A phenylalanine, with its flat, water-shy ring, marks one end of this binding site. Beside it lies a loop histidine, and beyond that a helical face where glutamates and lysines surround a valine and a leucine. The target is an ADP-ribose 1''-phosphate phosphatase from the fungal family Neocallimastigaceae, possibly just one domain of it.

Target sequence: MKILKNKNLFKLGKGKNTCLCITTNGKVKKNGLAVMGAGIALHANKRFKLDEILGKKLQKFGNHVFDLGIYGSGFHIASFPTKNHWRGKSSKKLIEQSAVELVELADKIGLTEVYLPKPGCQNGHLNWEDVLQIIEKQLDDRFTVIINDDKRIENDNIEKK

Starting binder, an 81-residue minibinder: SDRALLERMVDEMLRALYEGPDRRASAAFRRAATRRRLRLAEELAARFDPDLARRIRRIRERGGGTIRDVFRLGYALRESR

The predicted pose of the binder on its target:
Amino acid sequence: MKILKNKNLFKLGKGKNTCLCITTNGKVKKNGLAVMGAGIALHANKRFKLDEILGKKLQKFGNHVFDLGIYGSGFHIASFPTKNHWRGKSSKKLIEQSAVELVELADKIGLTEVYLPKPGCQNGHLNWEDVLQIIEKQLDDRFTVIINDDKRIENDNIEKK
Amino acid sequence: SDRALLERMVDEMLRALYEGPDRRASAAFRRAATRRRLRLAEELAARFDPDLARRIRRIRERGGGTIRDVFRLGYALRESR
């Protein structure tokens, strides 16, 4: 498992064997759309409109990792659950489950580069060192965690290209 | 149905591993119990989905009898739907 600092997740999608992960929760609205919450999932939804497909998969299968389809230059977007409810706290159990399921997805569809944000450490209040110990047992060198400073949040919201 | 029974078995294995096995049970005992349940899951899957059964066998043979194997089983089961 690799770490990159201060990168815009949405600029790393380059081709068919690349996947961008967004941290998600398990809540579905009455109209069938997923609750995207705040942070990276909200920004991804503004770009790619992921709430309908995620909502359908959550209703059918529960709160799991899903391939949400192909976007942009041909990269995949996947959901990575860290919470069961958008108002709740992140769960180490759910992060462990999501890491295992993400590896299964990568093997199934032949992903070679998978990028994910730090799971559960901001609004989820989890300690990064604890989360790192969990996910590094599951994720191999196909997987890169993106770590950004608080001031880098504005760069995630600004399209330079 | 046999698929619904297998789905229930996965949920119960997860509950047992996370929510309260007997505190006196050793890690080795719990791993053996998980492997035994994976064998039963394999046999049940063979009754309705031989490809799923083969995938469960690979999980059981290559895994350590941990919760990771149960997560992989759950993923395989969802894919087979």

The binder meets the site mostly through helix 4. Each mutant is made from and compared with the reference, the best design so far. All structures and binding effects here are a model's plausible estimates, and none has been measured.

## Mutant 1: Tyr75 to Phe

The Tyr75 to Phe variant is a keeper, predicted to bind the target better. On helix 4, both rings lie against target Glu101, Glu104 and Leu105. The tyrosine hydroxyl makes no hydrogen bond to the target, so removing it may spare the cost of burying an unpaired polar group. This mutant becomes the reference.

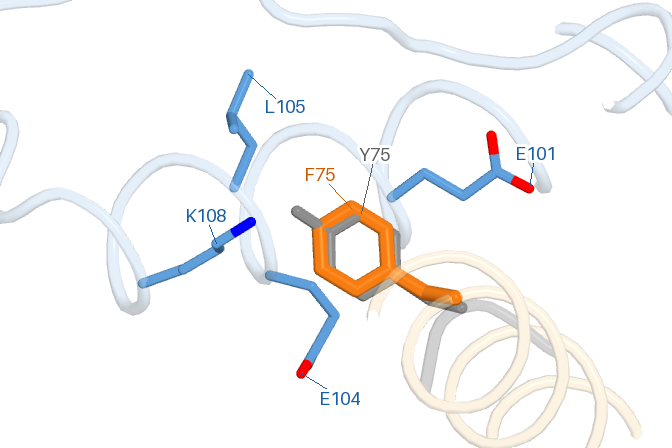
Tyr75 to Phe, with the old side chain gray, the new one orange, and target Glu101, Glu104, Leu105 and Lys108 blue. In every panel, a dashed line is a polar contact in that particular model; a bond that most other predictions lack is treated as absent in the text.

## Mutant 2: Arg78 to Gln

Arg78 to Gln seems to diminish predicted affinity sharply. Late in helix 4, the arginine rests against target Phe61 and His64, hydrogen-bonds to His64 and forms a salt bridge with Glu101. Glutamine is shorter and neutral, so it probably cannot do all these jobs. The model finds no reliable placement for this mutant.

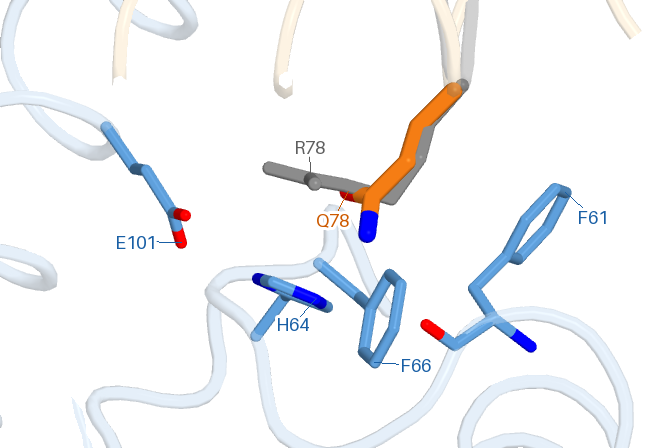
Arg78 to Gln, overlaid on the reference pose near target Phe61, His64 and Glu101.

## Mutant 3: Arg72 to Leu

If Arg72 to Leu is introduced into the binder, binding is expected to weaken greatly. This helix 4 arginine lies along target Glu104 and pairs with its charge. Leucine offers only hydrocarbon to that carboxylate, a likely reason the complex becomes uncertain.

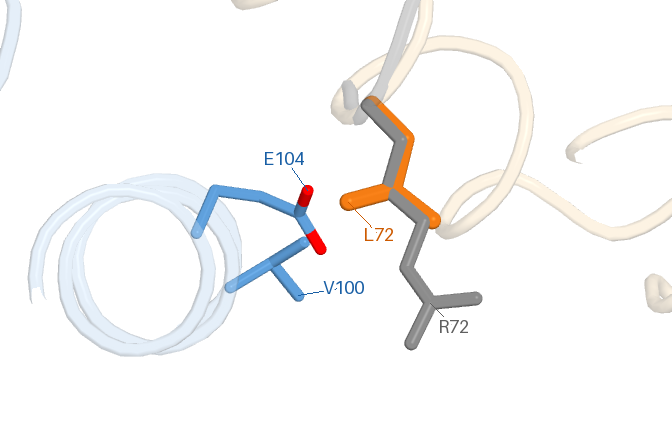
Arg72 to Leu, overlaid on the reference pose near target Val100 and Glu104.

## Mutant 4: Phe75 to Arg, Arg78 to Phe, Arg81 to Ile

The predicted outcome for these three mutations, against the reference, is a large loss, with no dependable pose. They remove the ring beside target Leu105, the salt bridge to Glu101, and the contacts of the binder's terminal Arg81, which here touches Phe61 and hydrogen-bonds to the backbone of Lys60. We cannot assign the blame to any one of them.

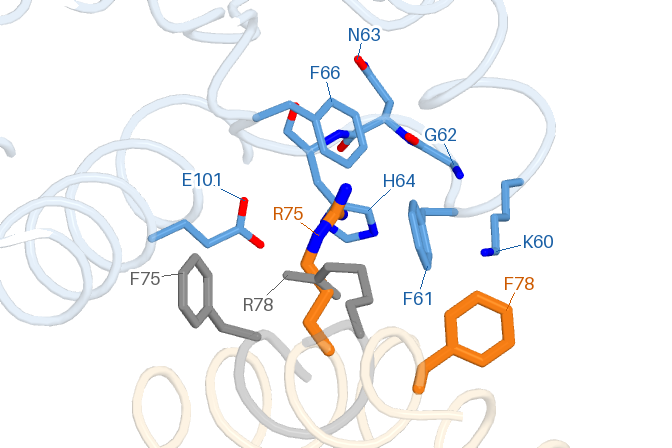
Phe75 to Arg and Arg78 to Phe, overlaid on the reference pose near target Phe61, His64 and Glu101.

## Mutant 5: Glu79 to Gln

When it comes to Glu79 to Gln, modelled binding gets much worse. Near the end of helix 4, Glu79 lies against target Lys108 and forms a salt bridge with it. Glutamine keeps the shape but drops the charge, and the docking becomes doubtful. In this setting the charge pair appears to help.

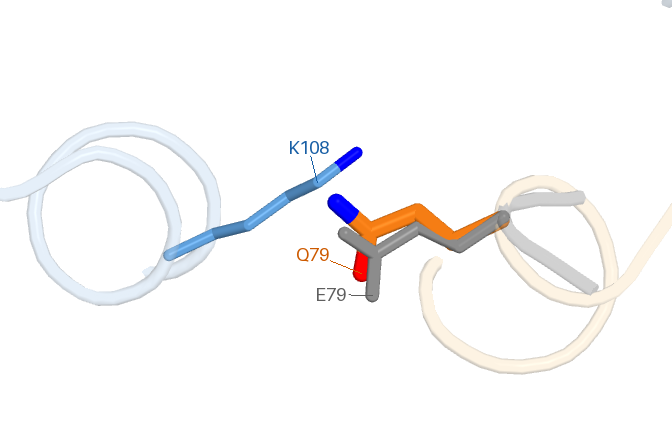
Glu79 to Gln, overlaid on the reference pose near target Lys108.

## Mutant 6: Glu79 to Arg

The Glu79 to Arg variant is a far worse predicted binder than the reference. The mutation replaces the acidic partner of target Lys108 with a long, positive side chain. Repulsion is plausible, although there is no trustworthy pose in which to check it.

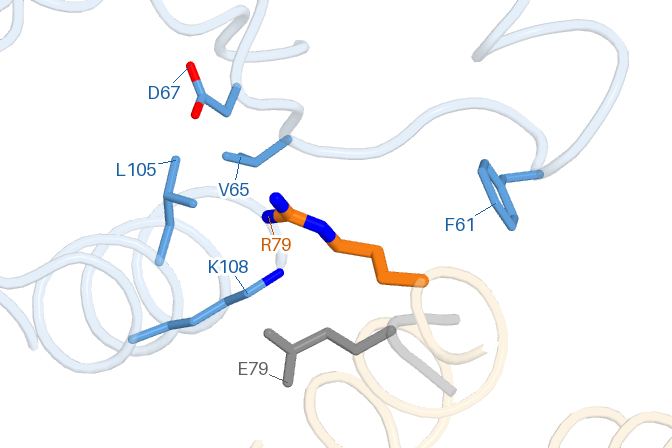
Glu79 to Arg, overlaid on the reference pose near target Leu105 and Lys108.

## Mutant 7: Arg72 to Lys

The Arg72 to Lys variant is one to keep, with better computed binding. Lysine still lies against target Glu104, but without the arginine's salt bridge, so the contacts do not explain the gain. Set beside the leucine result, it suggests that a positive charge near Glu104 is useful even without a close ion pair. Lys72 joins Phe75 in the reference.

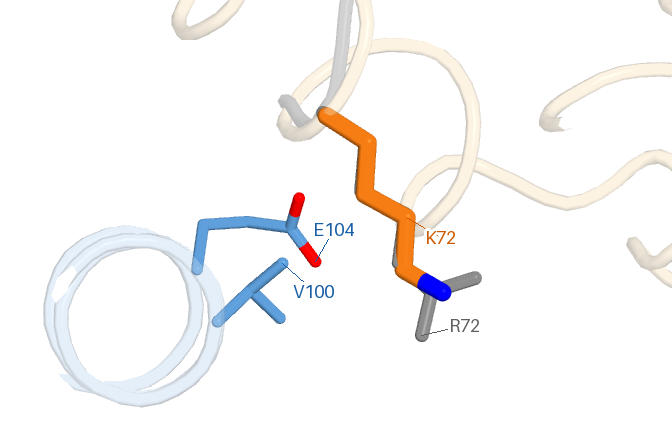
Arg72 to Lys, beside target Val100 and Glu104.

## Mutant 8: Phe71 to Asp

Phe71 to Asp seems to cut predicted affinity severely, leaving no convincing complex. The helix 4 ring covers target Val100 and touches Glu96 and Gln97. Aspartate would give up that nonpolar cover and bring a negative charge near Glu96, and either effect could be costly.

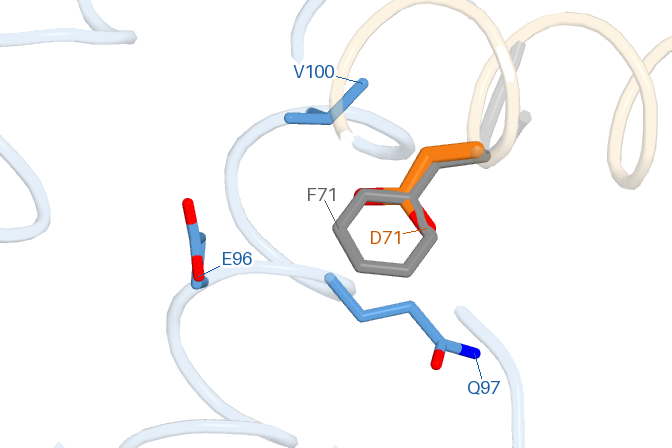
Phe71 to Asp, overlaid on the reference pose near target Glu96, Gln97 and Val100.

## Mutant 9: Arg78 to Thr

If Arg78 to Thr is introduced, binding is predicted to fall steeply. Threonine can hydrogen-bond, but its short, branched side chain probably cannot reach target His64 as arginine does, and it has no charge for Glu101. The model cannot settle on a pose.

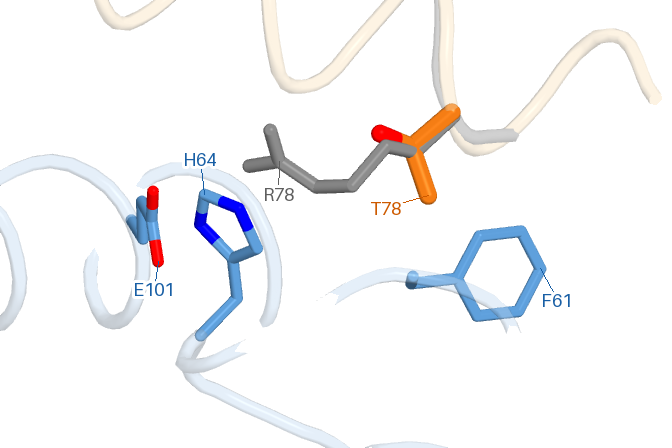
Arg78 to Thr, overlaid on the reference pose near target Phe61, His64 and Glu101.

## Mutant 10: Phe71 to Tyr, Phe75 to Arg, Arg78 to Leu

The computed outcome for this set is a heavy loss, and the binder's placement is unclear. It adds a hydroxyl to the ring over target Val100, puts a charge where Phe75 now touches Lys108 as well as Leu105 and the two glutamates, and removes the polar links to His64 and Glu101. Since losing Arg78 alone can do this much harm, we learn little about the other two mutations.

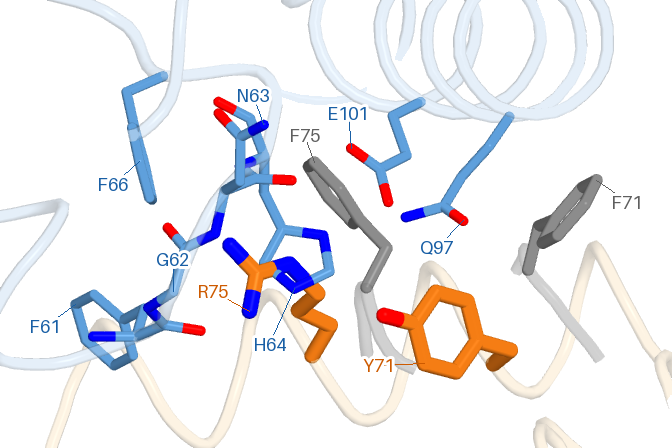
Phe75 to Arg and Phe71 to Tyr, overlaid on the reference pose near target Phe61, Gln97 and Glu101.

## Mutant 11: Lys72 to Gln

With Lys72 to Gln, predicted binding gets far worse and the pose is unreliable. Glutamine is polar and flexible, yet it fails to replace the lysine beside target Glu104. Two neutral residues now fare badly where two basic ones serve, which points to charge as the useful property.

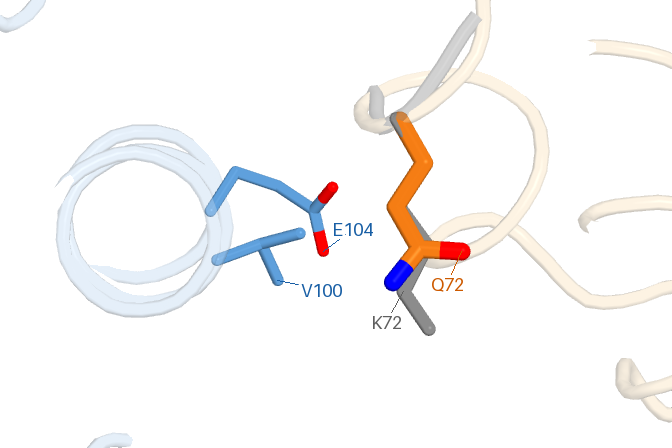
Lys72 to Gln, overlaid on the reference pose near target Val100 and Glu104.

## Mutant 12: Arg78 to Ser

The Arg78 to Ser variant is expected to be a much poorer binder than the reference, and it has no well-defined docking. Serine's small side chain would leave a gap against target Phe61 and His64, and its hydroxyl is a weak substitute for a positive charge at Glu101.

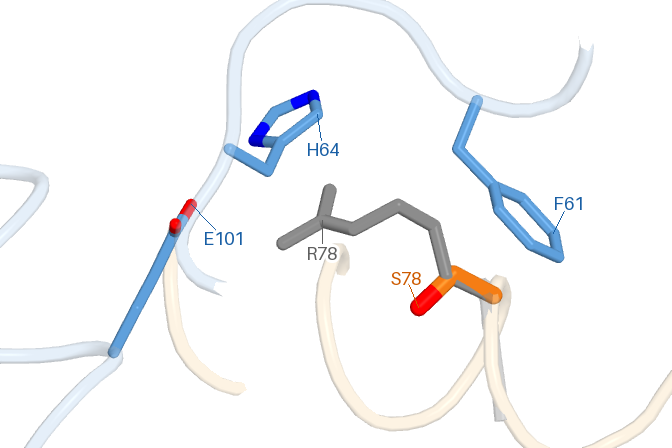
Arg78 to Ser, overlaid on the reference pose near target Phe61, His64 and Glu101.

## Mutant 13: Arg81 to Trp

The Arg81 to Trp variant earns its place, with better predicted binding. In the current reference, the arginine on the binder's tail touches only target Phe61. Tryptophan touches both Phe61 and Lys60. Its broad indole ring probably suits the aromatic ring and the lysine's hydrocarbon stem, and it also removes a like charge near that lysine. Trp81 enters the reference.

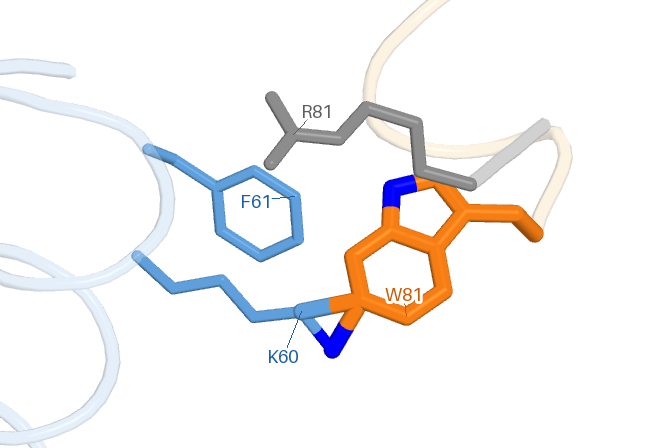
Arg81 to Trp, beside target Lys60 and Phe61.

## Mutant 14: Arg78 to Lys

Arg78 to Lys seems to lower modelled affinity drastically, and no firm pose emerges. Charge alone is therefore not enough here. Arginine's flat guanidinium group can rest against rings and donate hydrogen bonds in several directions, whereas lysine's compact amine probably cannot serve target His64 and Glu101 together.

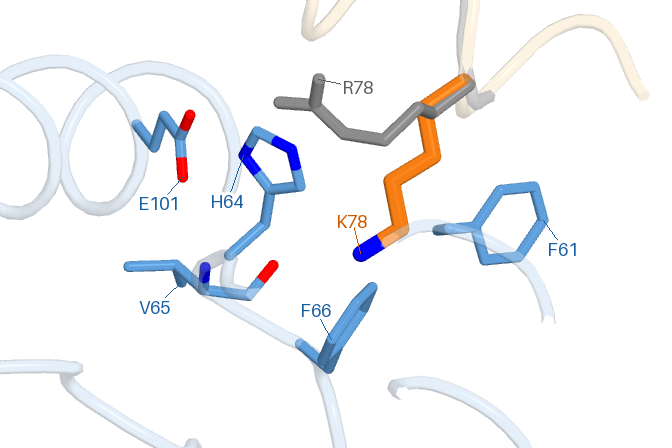
Arg78 to Lys, overlaid on the reference pose near target Phe61, His64 and Glu101.

## Mutant 15: Glu79 to Arg

If Glu79 to Arg is introduced now, with Lys72 and Trp81 present, binding is again predicted to weaken greatly. The salt bridge to target Lys108 gives way to a pair of like charges, and the gains elsewhere do not restore a credible complex.

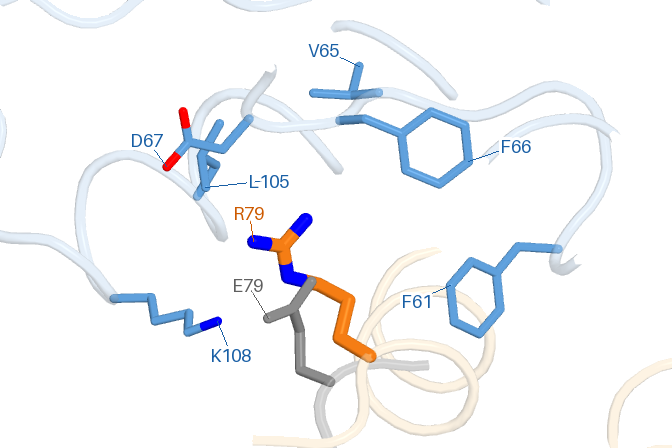
Glu79 to Arg, overlaid on the reference pose near target Phe61, Leu105 and Lys108.

## Mutant 16: Arg78 to Ala

The predicted outcome for Arg78 to Ala is a large loss, with the binder's position unresolved. Alanine favors helices and adds no bulk, so a clash or a broken helix is unlikely. The simplest reading is that the arginine's own contacts with target Phe61, His64 and Glu101 are needed.

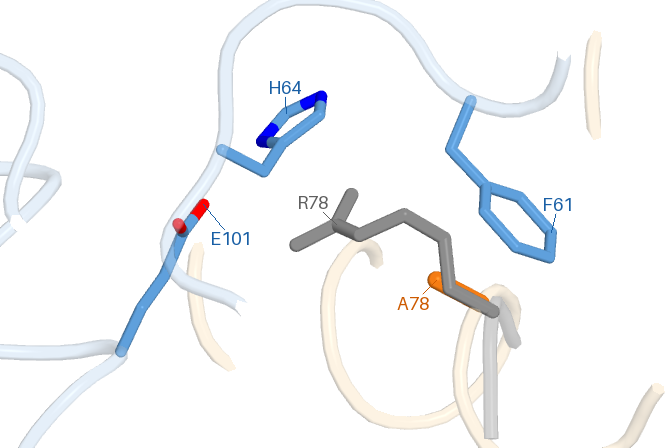
Arg78 to Ala, overlaid on the reference pose near target Phe61, His64 and Glu101.

## Mutant 17: Tyr18 to Trp, Glu79 to His, Trp81 to His

When these three mutations come together, computed binding gets better. On helix 1, Trp18 lies against target Lys93 as the tyrosine did, with a larger ring. His79 keeps contact with Lys108 but loses the salt bridge, while His81 gives up the packing on Lys60 and Phe61 and has no lasting target contact.

These contacts do not explain the gain, and no single mutation can take the credit. We do learn that the salt bridge at position 79 is dispensable in this combination, so lost charge may not be the whole story for glutamine there. All three mutations pass into the reference.

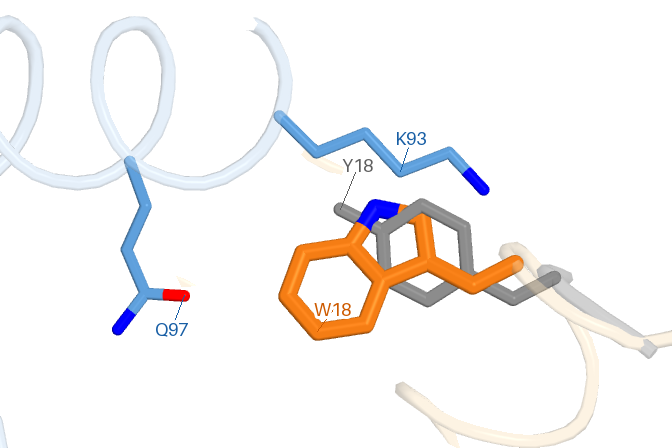
Tyr18 to Trp, beside target Lys93 and Gln97.

## Mutant 18: Arg78 to Lys

The Arg78 to Lys variant is predicted to bind far worse than this new reference too, and cannot be placed with confidence. The arginine still bridges target His64 and Glu101 while resting on Phe61, and the altered neighbors do not appear to make lysine an adequate substitute.

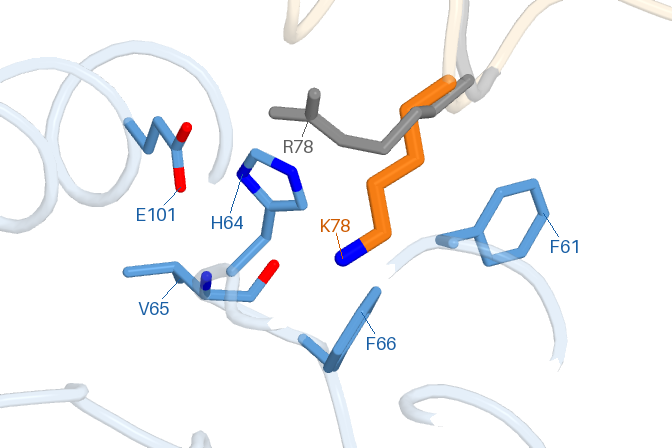
Arg78 to Lys, overlaid on the reference pose near target Phe61, His64 and Glu101.

## What the target wants

The best design is mutant 17, which differs from the start by Trp18, Lys72, Phe75, His79 and His81. Its predicted binding is far better than the starting binder's, and its interface is modelled with confidence.

Final sequence: SDRALLERMVDEMLRALWEGPDRRASAAFRRAATRRRLRLAEELAARFDPDLARRIRRIRERGGGTIRDVFKLGFALRHSH

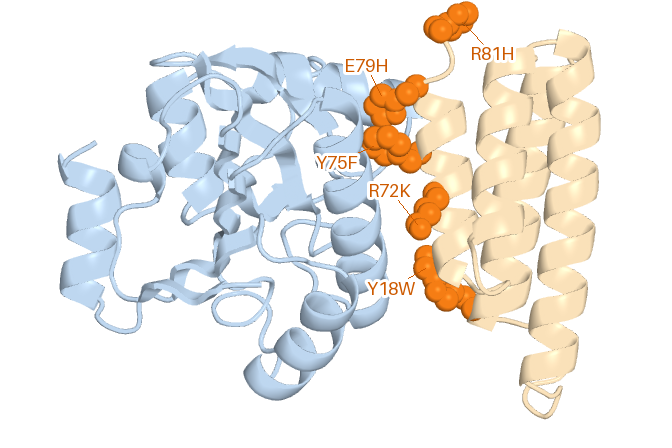
The final complex, with the target pale blue, the binder pale orange, and side chains that differ from the start as orange spheres.

The predictions favor an interface carried by helix 4, with arginine at position 78 to engage target Phe61, His64 and Glu101 at once. Every replacement tried there fares badly, including lysine. They favor phenylalanine at 71 over target Val100 and at 75 against Leu105, and a positive residue at 72 beside Glu104, preferably lysine. Binder Arg68 also touches Val100 and Gln138, but its importance is untested.

The edges allow more choice. Target Lys93 accepts a tyrosine or tryptophan ring at binder position 18, and Lys108 accepts glutamate at 79, or histidine in the final combination. Tryptophan at 81 helps as a single mutation, though the best design does without that contact. The predictions argue against aspartate at 71, neutral residues at 72, glutamine or arginine at 79 and, above all, giving up Arg78.